Q: The surface this nanobody covers is a largely hydrophobic patch of helices and loops, rimmed by charged residues, on a PIN-family toxin from a Cyanophyceae toxin-antitoxin system.

The target is: MINNMPKVVIDTNVILSALFFTKKVAKPRQMWHENQVIPLISQVTVAELIQVLAYPKFSLTVQEQEDLLADYIPFCETVKMPKILPIIPSCRDVNDEPFLLLALVGNADYLITGDDDLLSLQNSFTCSIITVNQFLSLSD

The starting nanobody is: QLQLVESGGGLVQAGGSLRLSCTASGSSDVMGWFRQGPGKEREFVAVIRVSSGGTYYVDSVKGRFTISRDNAKNTLYLQMNSLKSEDTAVYYCAAARLGPSRYDYWGKGTRVTVSS

Structure prediction before any mutation:
């Protein structure tokens, strides 16, 4: 209730599922489409999303890729990453580090993920690491 | 109206394998599997692009699970190998049409229990 439009970092799997499947899962699309959050992006996290959507075996057309990105990127705030990166907790998967870095540099209120490796870090990280459902349960 | 019917769930020991099936009554652009573990949200597992067979997996299942589809039977599969207790969940089949008026359809789920 104190934060009007909290800043959030959303992992790629959550974004991907929200872009493909819009019903009956927790509805993360409503978070940015209805101005409930400000999603943060960095060059690295956006590049990952674009790379997944452009993966040759997935065979999305250029138009399909652009339509899916247009459903998300215009709602995001871009965070410029510094040359000297802050210290973050150790990750089991090094590919999770960009989300932690983005959350710290961007002063995110939440990191929203379904990844148990990231969720396990919640007691050693200053930003709250929570699931989509946990985030939606905070709204009153 | 697109109907999705899952089958193949059951009780299995850790390290074991199961194959889930999902029969679809019609066509879609993408199909996928989600799961909901005890006290957890429904989470993404895997997706397949119907036209190309291209796939994408959540990291926790990559290398252990394989999503595939039989075009002739209009049936989606999830081959689950090297099962762990954290894979215990209700598994849901999903299908979606991409484009401006996106629609998605969901099955009722099939339960997988991985015992230690």
């Amino acid at each position: 209730m104190i934060n009007n439009m909290p800043k959030v970092v959303i992992d790629t799997n959550v974004i991907l599922s929200a872009l493909f499947f819009t019903k009956k899962v927790a509805k993360p699309r409503q978070m940015w489409h209805e101005n409930q959050v400000i999603p943060l992006i960095s060059q690295v996290t956006v590049a990952e999303l674009i790379q997944v959507l452009a993966y040759p075996k997935f065979s999305l057309t250029v138009q399909e890729q652009e339509d899916l990105l247009a459903d998300y990127i215009p709602f995001c705030e871009t965070v410029k990453m510094p040359k000297i990166l802050p210290i973050i907790p150790s990750c089991r998967d090094v590919n999770d580090e960009p989300f932690l870095l983005l959350a710290l540099v961007g002063n995110a209120d939440y990191l929203i993920t379904g990844d148990d490796d990231l969720l396990s870090l919640q007691n050693s990280f200053t930003c709250s690491i929570i699931t989509v459902n946990q985030f939606l349960s905070l709204s009153d | 109206q697109l109907q999705l019917v899952e089958s193949g769930g059951g009780l299995v020991q850790a390290g074991g394998s199961l194959r889930l099936s999902c029969t679809a009554s019609g066509s879609s652009d993408v199909m996928g599997w989600f799961r909901q573990g005890p006290g957890k949200e429904r989470e993404f597992v895997a997706v397949i692009r119907v036209s190309s067979g291209g796939t994408y997996y959540v990291d926790s299942v990559k290398g252990r699970f394989t999503i595939s589809r039989d075009n002739a039977k209009n049936t989606l599969y999830l081959q689950m190998n090297s099962l762990k207790s954290e894979d215990t969940a209700v598994y849901y089949c999903a299908a979606a049409r991409l484009g401006p008026s996106r629609y998605d359809y969901w099955g009722k789920g099939t339960r997988v229990t991985v015992s230690s």

How do they meet?

A: Target Phe21 lies among binder Val30, Phe34, Val47, Ala94, Ala96 and Trp106, while binder Arg49, Arg102 and Asp104 make polar contacts. All structures and binding effects here are computed, not measured. Numbering is sequential rather than by antibody convention, and each candidate builds on the best design so far, the reference.

Q: How does the Gly54Tyr candidate bind compared with the reference?

A: Far more weakly, by prediction. Binder Gly54 shares a backbone hydrogen bond with target Lys57, and with tyrosine no reliable pose emerges. The loop may need glycine's small size or flexibility.

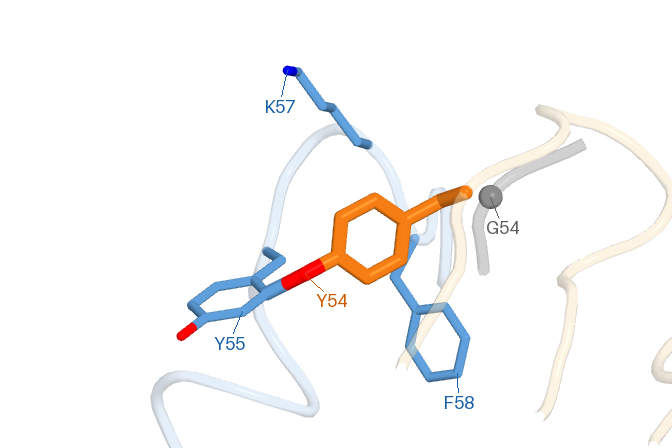
Gly54Tyr beside target Tyr55, Lys57 and Phe58, with the old residue gray, the new one orange and the target's residues blue. Here and below, any dashes link polar atoms that lie close in one sampled model; the discussion ignores those that don't recur across predictions.

Q: Would Arg49Phe with Tyr56Leu be a gain or a loss?

A: A large predicted loss. Binder Arg49 forms a salt bridge with target Glu64, and binder Tyr56 hydrogen-bonds to target Asn13. Neither new side chain can make those bonds, but the candidate's placement is uncertain and the edits' effects are inseparable.

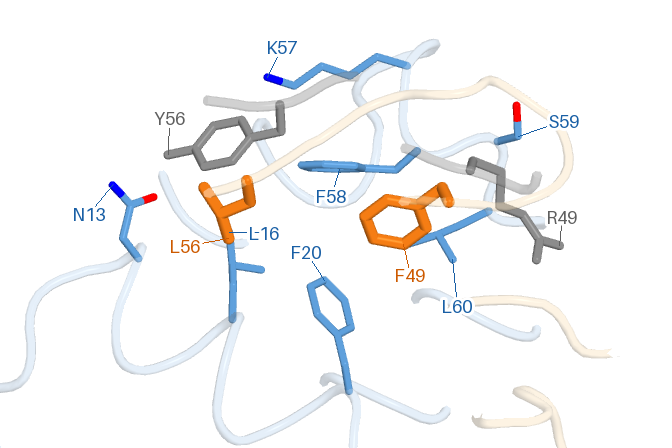
Arg49Phe and Tyr56Leu near target Asn13, Leu16, Phe58 and Leu60.

Q: Does Arg49Glu with Arg102Gln bind less or more avidly?

A: Much less avidly in the prediction, with no dependable pose. The arginines pair with target Glu64 and Asp71 respectively, so reversing one charge and removing the other plausibly suits these acidic partners poorly.

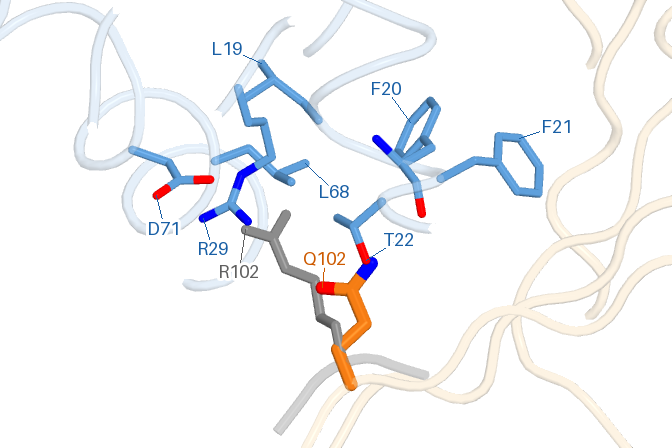
Arg102Gln overlaid on the reference pose, near target Leu19, Arg29 and Asp71.

Q: Which way does Val30Ile shift affinity?

A: Neither way; predicted affinity is about unchanged. Valine touches target Phe21, and the longer isoleucine also reaches Phe20, without evident benefit. The starting design remains the reference.

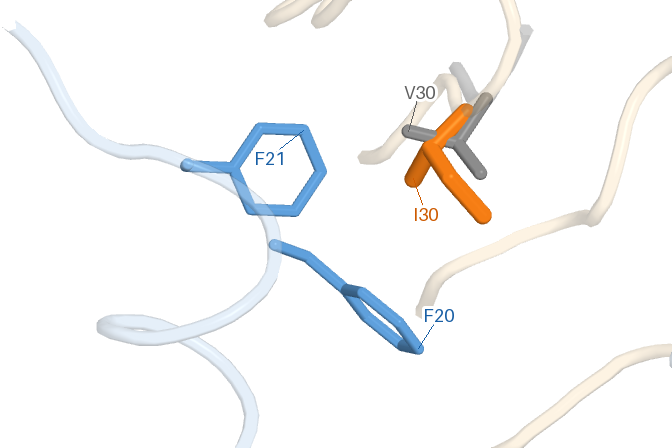
Val30Ile beside target Phe20 and Phe21.

Q: How do Ala96Gly and Ser101Asp affect recognition of the target?

A: Modelled recognition suffers. Binder Ala96 rests against target Phe21, whereas glycine only grazes Phe20 and Phe21. Binder position 101 makes no lasting contact either way. The missing methyl group may matter, though the added charge could too.

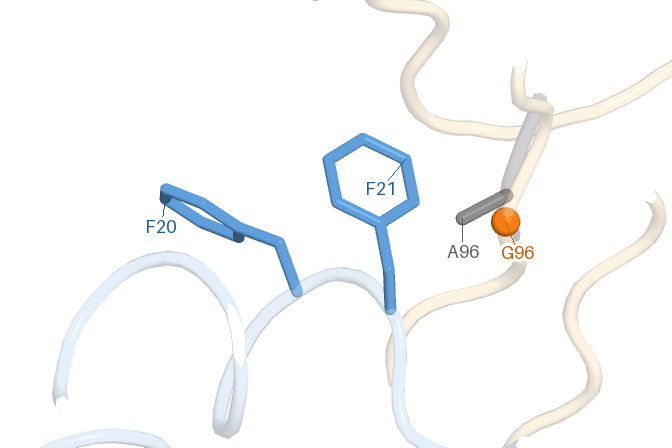
Ala96Gly beside target Phe20 and Phe21.

Q: How does Gly99His compare with the reference?

A: It is expected to bind about as the reference does. Glycine has no stable partner, while histidine touches and hydrogen-bonds to target Glu64. The contacts don't explain why this brings no gain, and the edit is set aside.

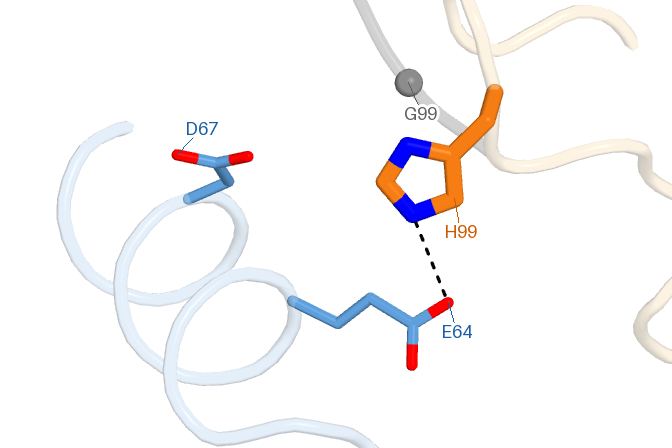
Gly99His near target Glu64 and Asp67.

Q: Is Ala96Leu with Arg102Tyr a gain or a loss?

A: A large computed loss, leaving the pose unresolved. Leucine might crowd target Phe21 where alanine fits, and tyrosine cannot keep arginine's salt bridge to target Asp71. Either could be responsible.

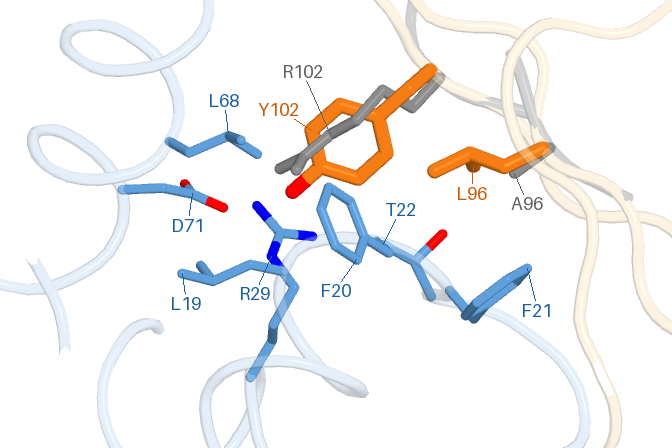
Ala96Leu and Arg102Tyr overlaid on the reference pose, near target Leu19, Phe21 and Asp71.

Q: Is binding less or more avid with Ser52Leu and Asp104Thr?

A: Far less avid, as modelled, with no trustworthy pose. Binder Ser52 hydrogen-bonds to the target backbone at Lys57 and Phe58, and binder Asp104 does so at Thr22 and Lys23. Disturbing either set of bonds could explain it.

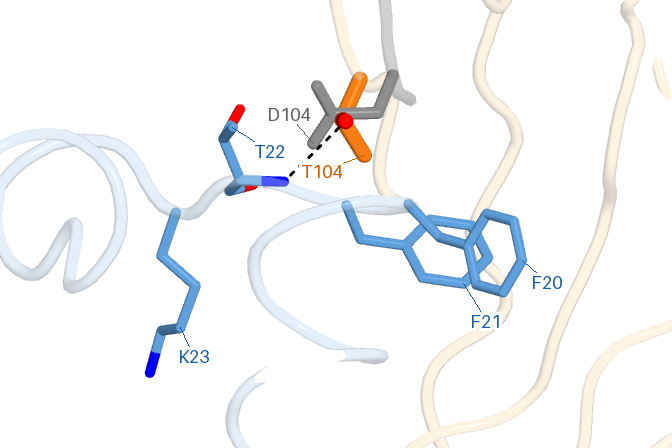
Asp104Thr beside target Phe21, Thr22 and Lys23.

Q: In which direction do Tyr56Leu and Asp104Gln move affinity?

A: Downward; predicted affinity drops, and the pose is uncertain. Leucine lacks tyrosine's hydroxyl for bonding to target Asn13, while the longer, neutral glutamine may fit target Thr22 less well than aspartate. Neither edit is isolated here.

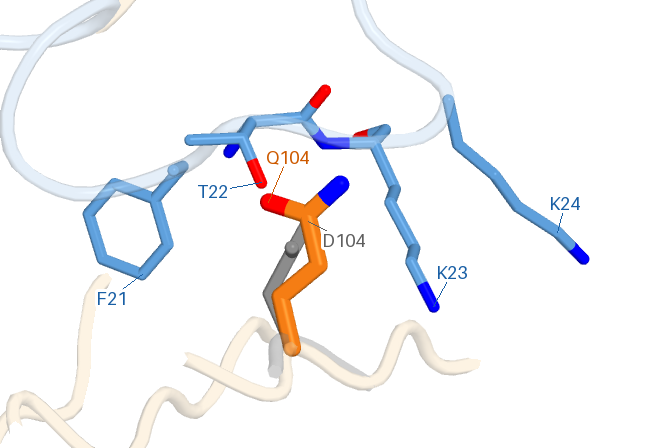
Asp104Gln overlaid on the reference pose, along target Phe21 to Lys24.

Q: What does Arg49Trp do to recognition?

A: Predicted recognition suffers greatly, and no convincing pose remains. Arginine lies against target Phe58 and Leu60 while pairing with Glu64. This single edit suggests that a bulky, neutral ring cannot replace that combination of flexible reach and positive charge.

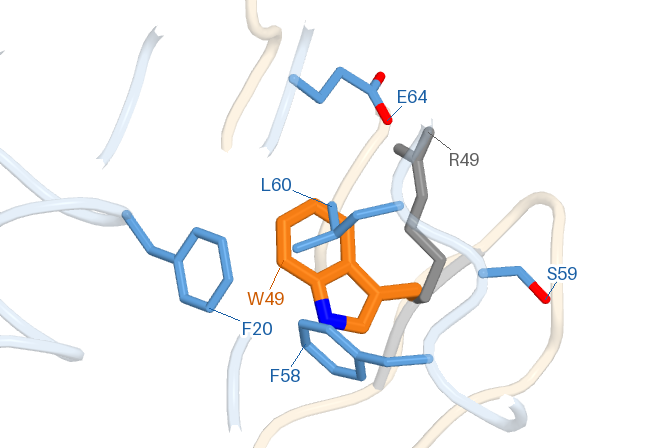
Arg49Trp overlaid on the reference pose, near target Phe58, Leu60 and Glu64.

Q: How does a candidate with Leu98Phe and Arg102Lys bind?

A: Far more weakly than the reference, by prediction, with no settled pose. Binder Leu98 touches target Phe20, where a ring may fit poorly. Lysine keeps the charge but may not reproduce arginine's bonds to both target Asp71 and the Leu19 backbone. The cause stays open.

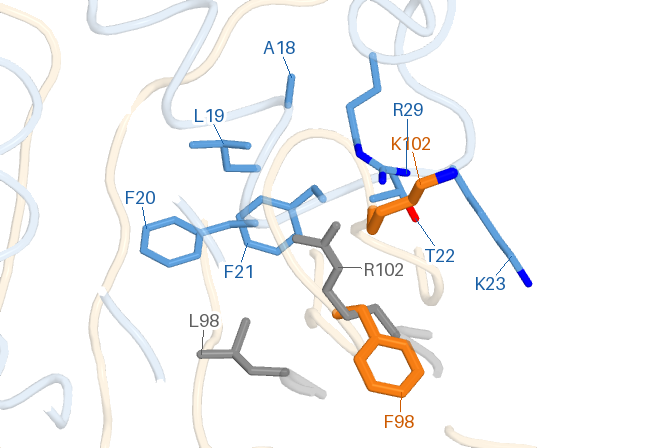
Leu98Phe and Arg102Lys overlaid on the reference pose, near target Leu19, Phe20 and Arg29.

Q: Would Val30Ile with Tyr56Leu be a gain or a loss?

A: A predicted gain, and both edits enter the reference. Binder Ile30 reaches target Phe20 as well as Phe21. Binder Leu56 keeps target Leu16 but gives up Asn13 and Val52, and elsewhere binder Glu41 gains a salt bridge to target Lys27.

Val30Ile alone changes little, which points to Leu56 or the combination, perhaps through a better hydrophobic fit. It also suggests that the earlier losses involving Tyr56Leu owe more to its partner edits.

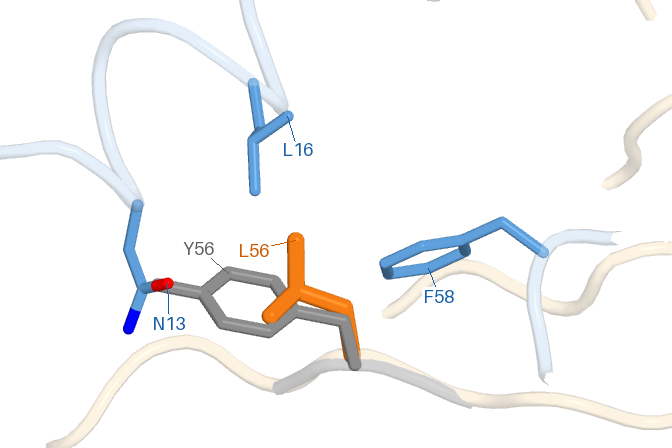
Tyr56Leu near target Asn13, Leu16 and Phe58, with the earlier binder overlaid on the candidate's pose.

Q: Does Ala94Leu make binding less or more avid?

A: More avid, as computed, so it joins the reference. Alanine touches only target Phe21, whereas leucine spans Phe21 and Val25, probably filling spare room beside these nonpolar side chains.

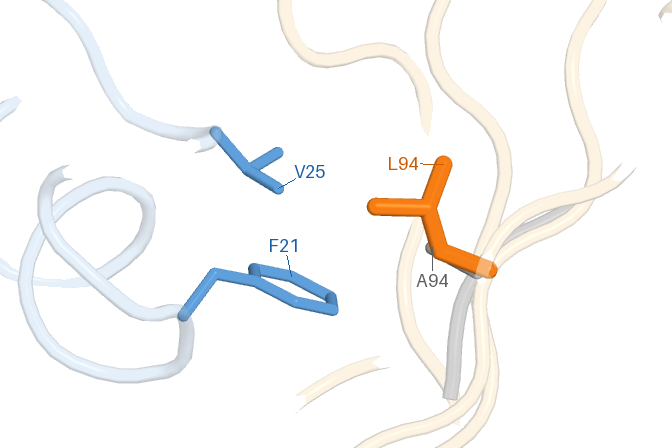
Ala94Leu beside target Phe21 and Val25.

Q: Which way does affinity go with Ser52Leu and Arg102Lys?

A: Sharply downward in the prediction, without a reliable pose. In this reference, binder Ser52 hydrogen-bonds to the target backbone at Lys57, and binder Arg102 at Leu19 and Phe20. Leucine has no hydroxyl and lysine offers fewer hydrogen-bond donors, so either edit may contribute.

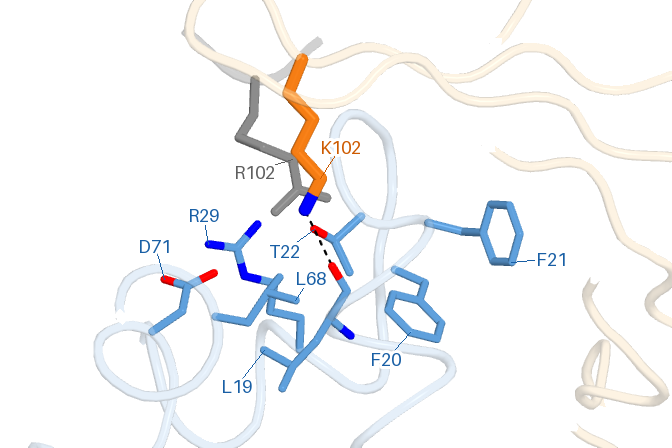
Arg102Lys near target Leu19, Phe20, Arg29 and Asp71.

Q: What is the effect of Val47Met on recognition?

A: Modelled recognition improves, and the edit is carried forward. Binder Val47 touches target Phe20 and Phe21; methionine keeps both and adds Phe58. Its long, flexible side chain seems well suited to settling among these rings.

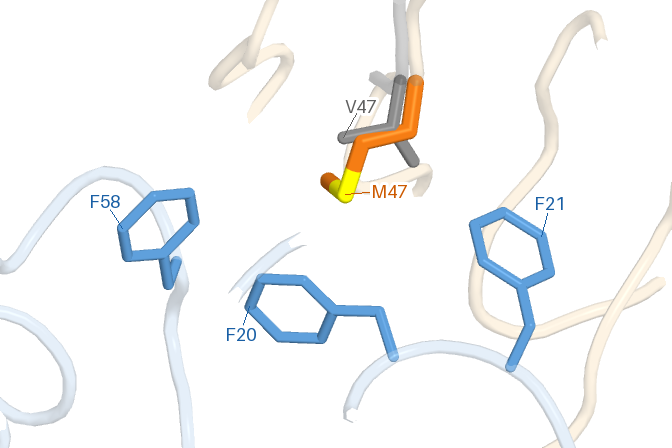
Val47Met among target Phe20, Phe21 and Phe58.

Q: How does Thr55Asp with Asp104Leu compare with the reference?

A: It is predicted to bind far more weakly. Binder position 55 keeps its backbone hydrogen bond to target Lys57. Binder Leu104 touches target Phe21 but loses aspartate's hydrogen bonds to Thr22. Those bonds are a plausible cause, though the new charge at 55 cannot be excluded.

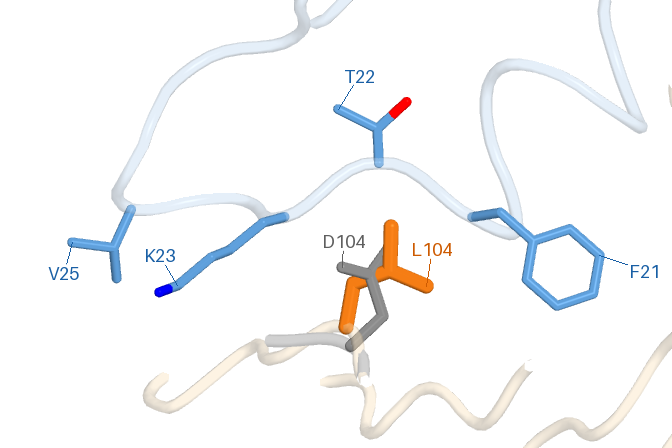
Asp104Leu beside target Phe21, Thr22, Lys23 and Val25.

Q: Which design is best overall?

A: The one carrying Val30Ile, Val47Met, Tyr56Leu and Ala94Leu. It is predicted to bind far better than the start, with a confidently modelled interface.

Its sequence is: QLQLVESGGGLVQAGGSLRLSCTASGSSDIMGWFRQGPGKEREFVAMIRVSSGGTLYVDSVKGRFTISRDNAKNTLYLQMNSLKSEDTAVYYCLAARLGPSRYDYWGKGTRVTVSS

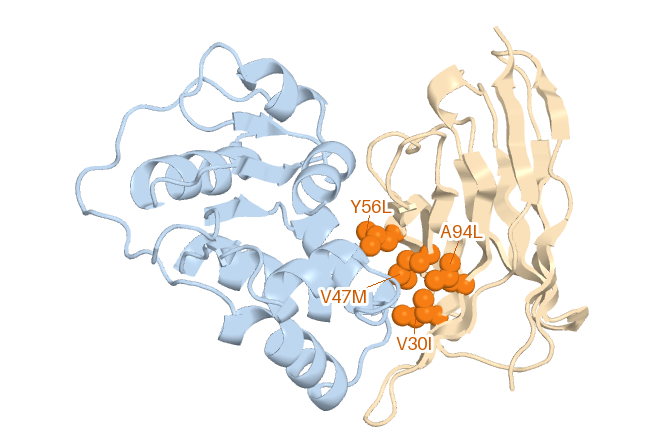
The whole final complex, target pale blue and binder pale orange, with side chains that differ from the start as orange spheres.

Q: What does this target want from a binder?

A: The predictions favor nonpolar side chains around target Phe20 and Phe21: binder Met47 reaching toward target Phe58, Leu94 toward target Val25, and Leu56, in company with Ile30, against target Leu16. Binder Phe34, Phe44 and the small Ala96 complete the wall around target Phe21.

Around that core, they favor keeping binder Arg49 for target Glu64, Arg102 for target Asp71 and the Leu19 and Phe20 backbone, Asp104 for target Thr22, and Ser52 for the target Lys57 backbone. Of those four, only Arg49 is edited alone, so the case for the others is less direct. The predictions argue against large rings at binder positions 49 and 54 and, more tentatively, against resizing Ala96 or replacing those polar residues, even with something as similar as lysine for Arg102.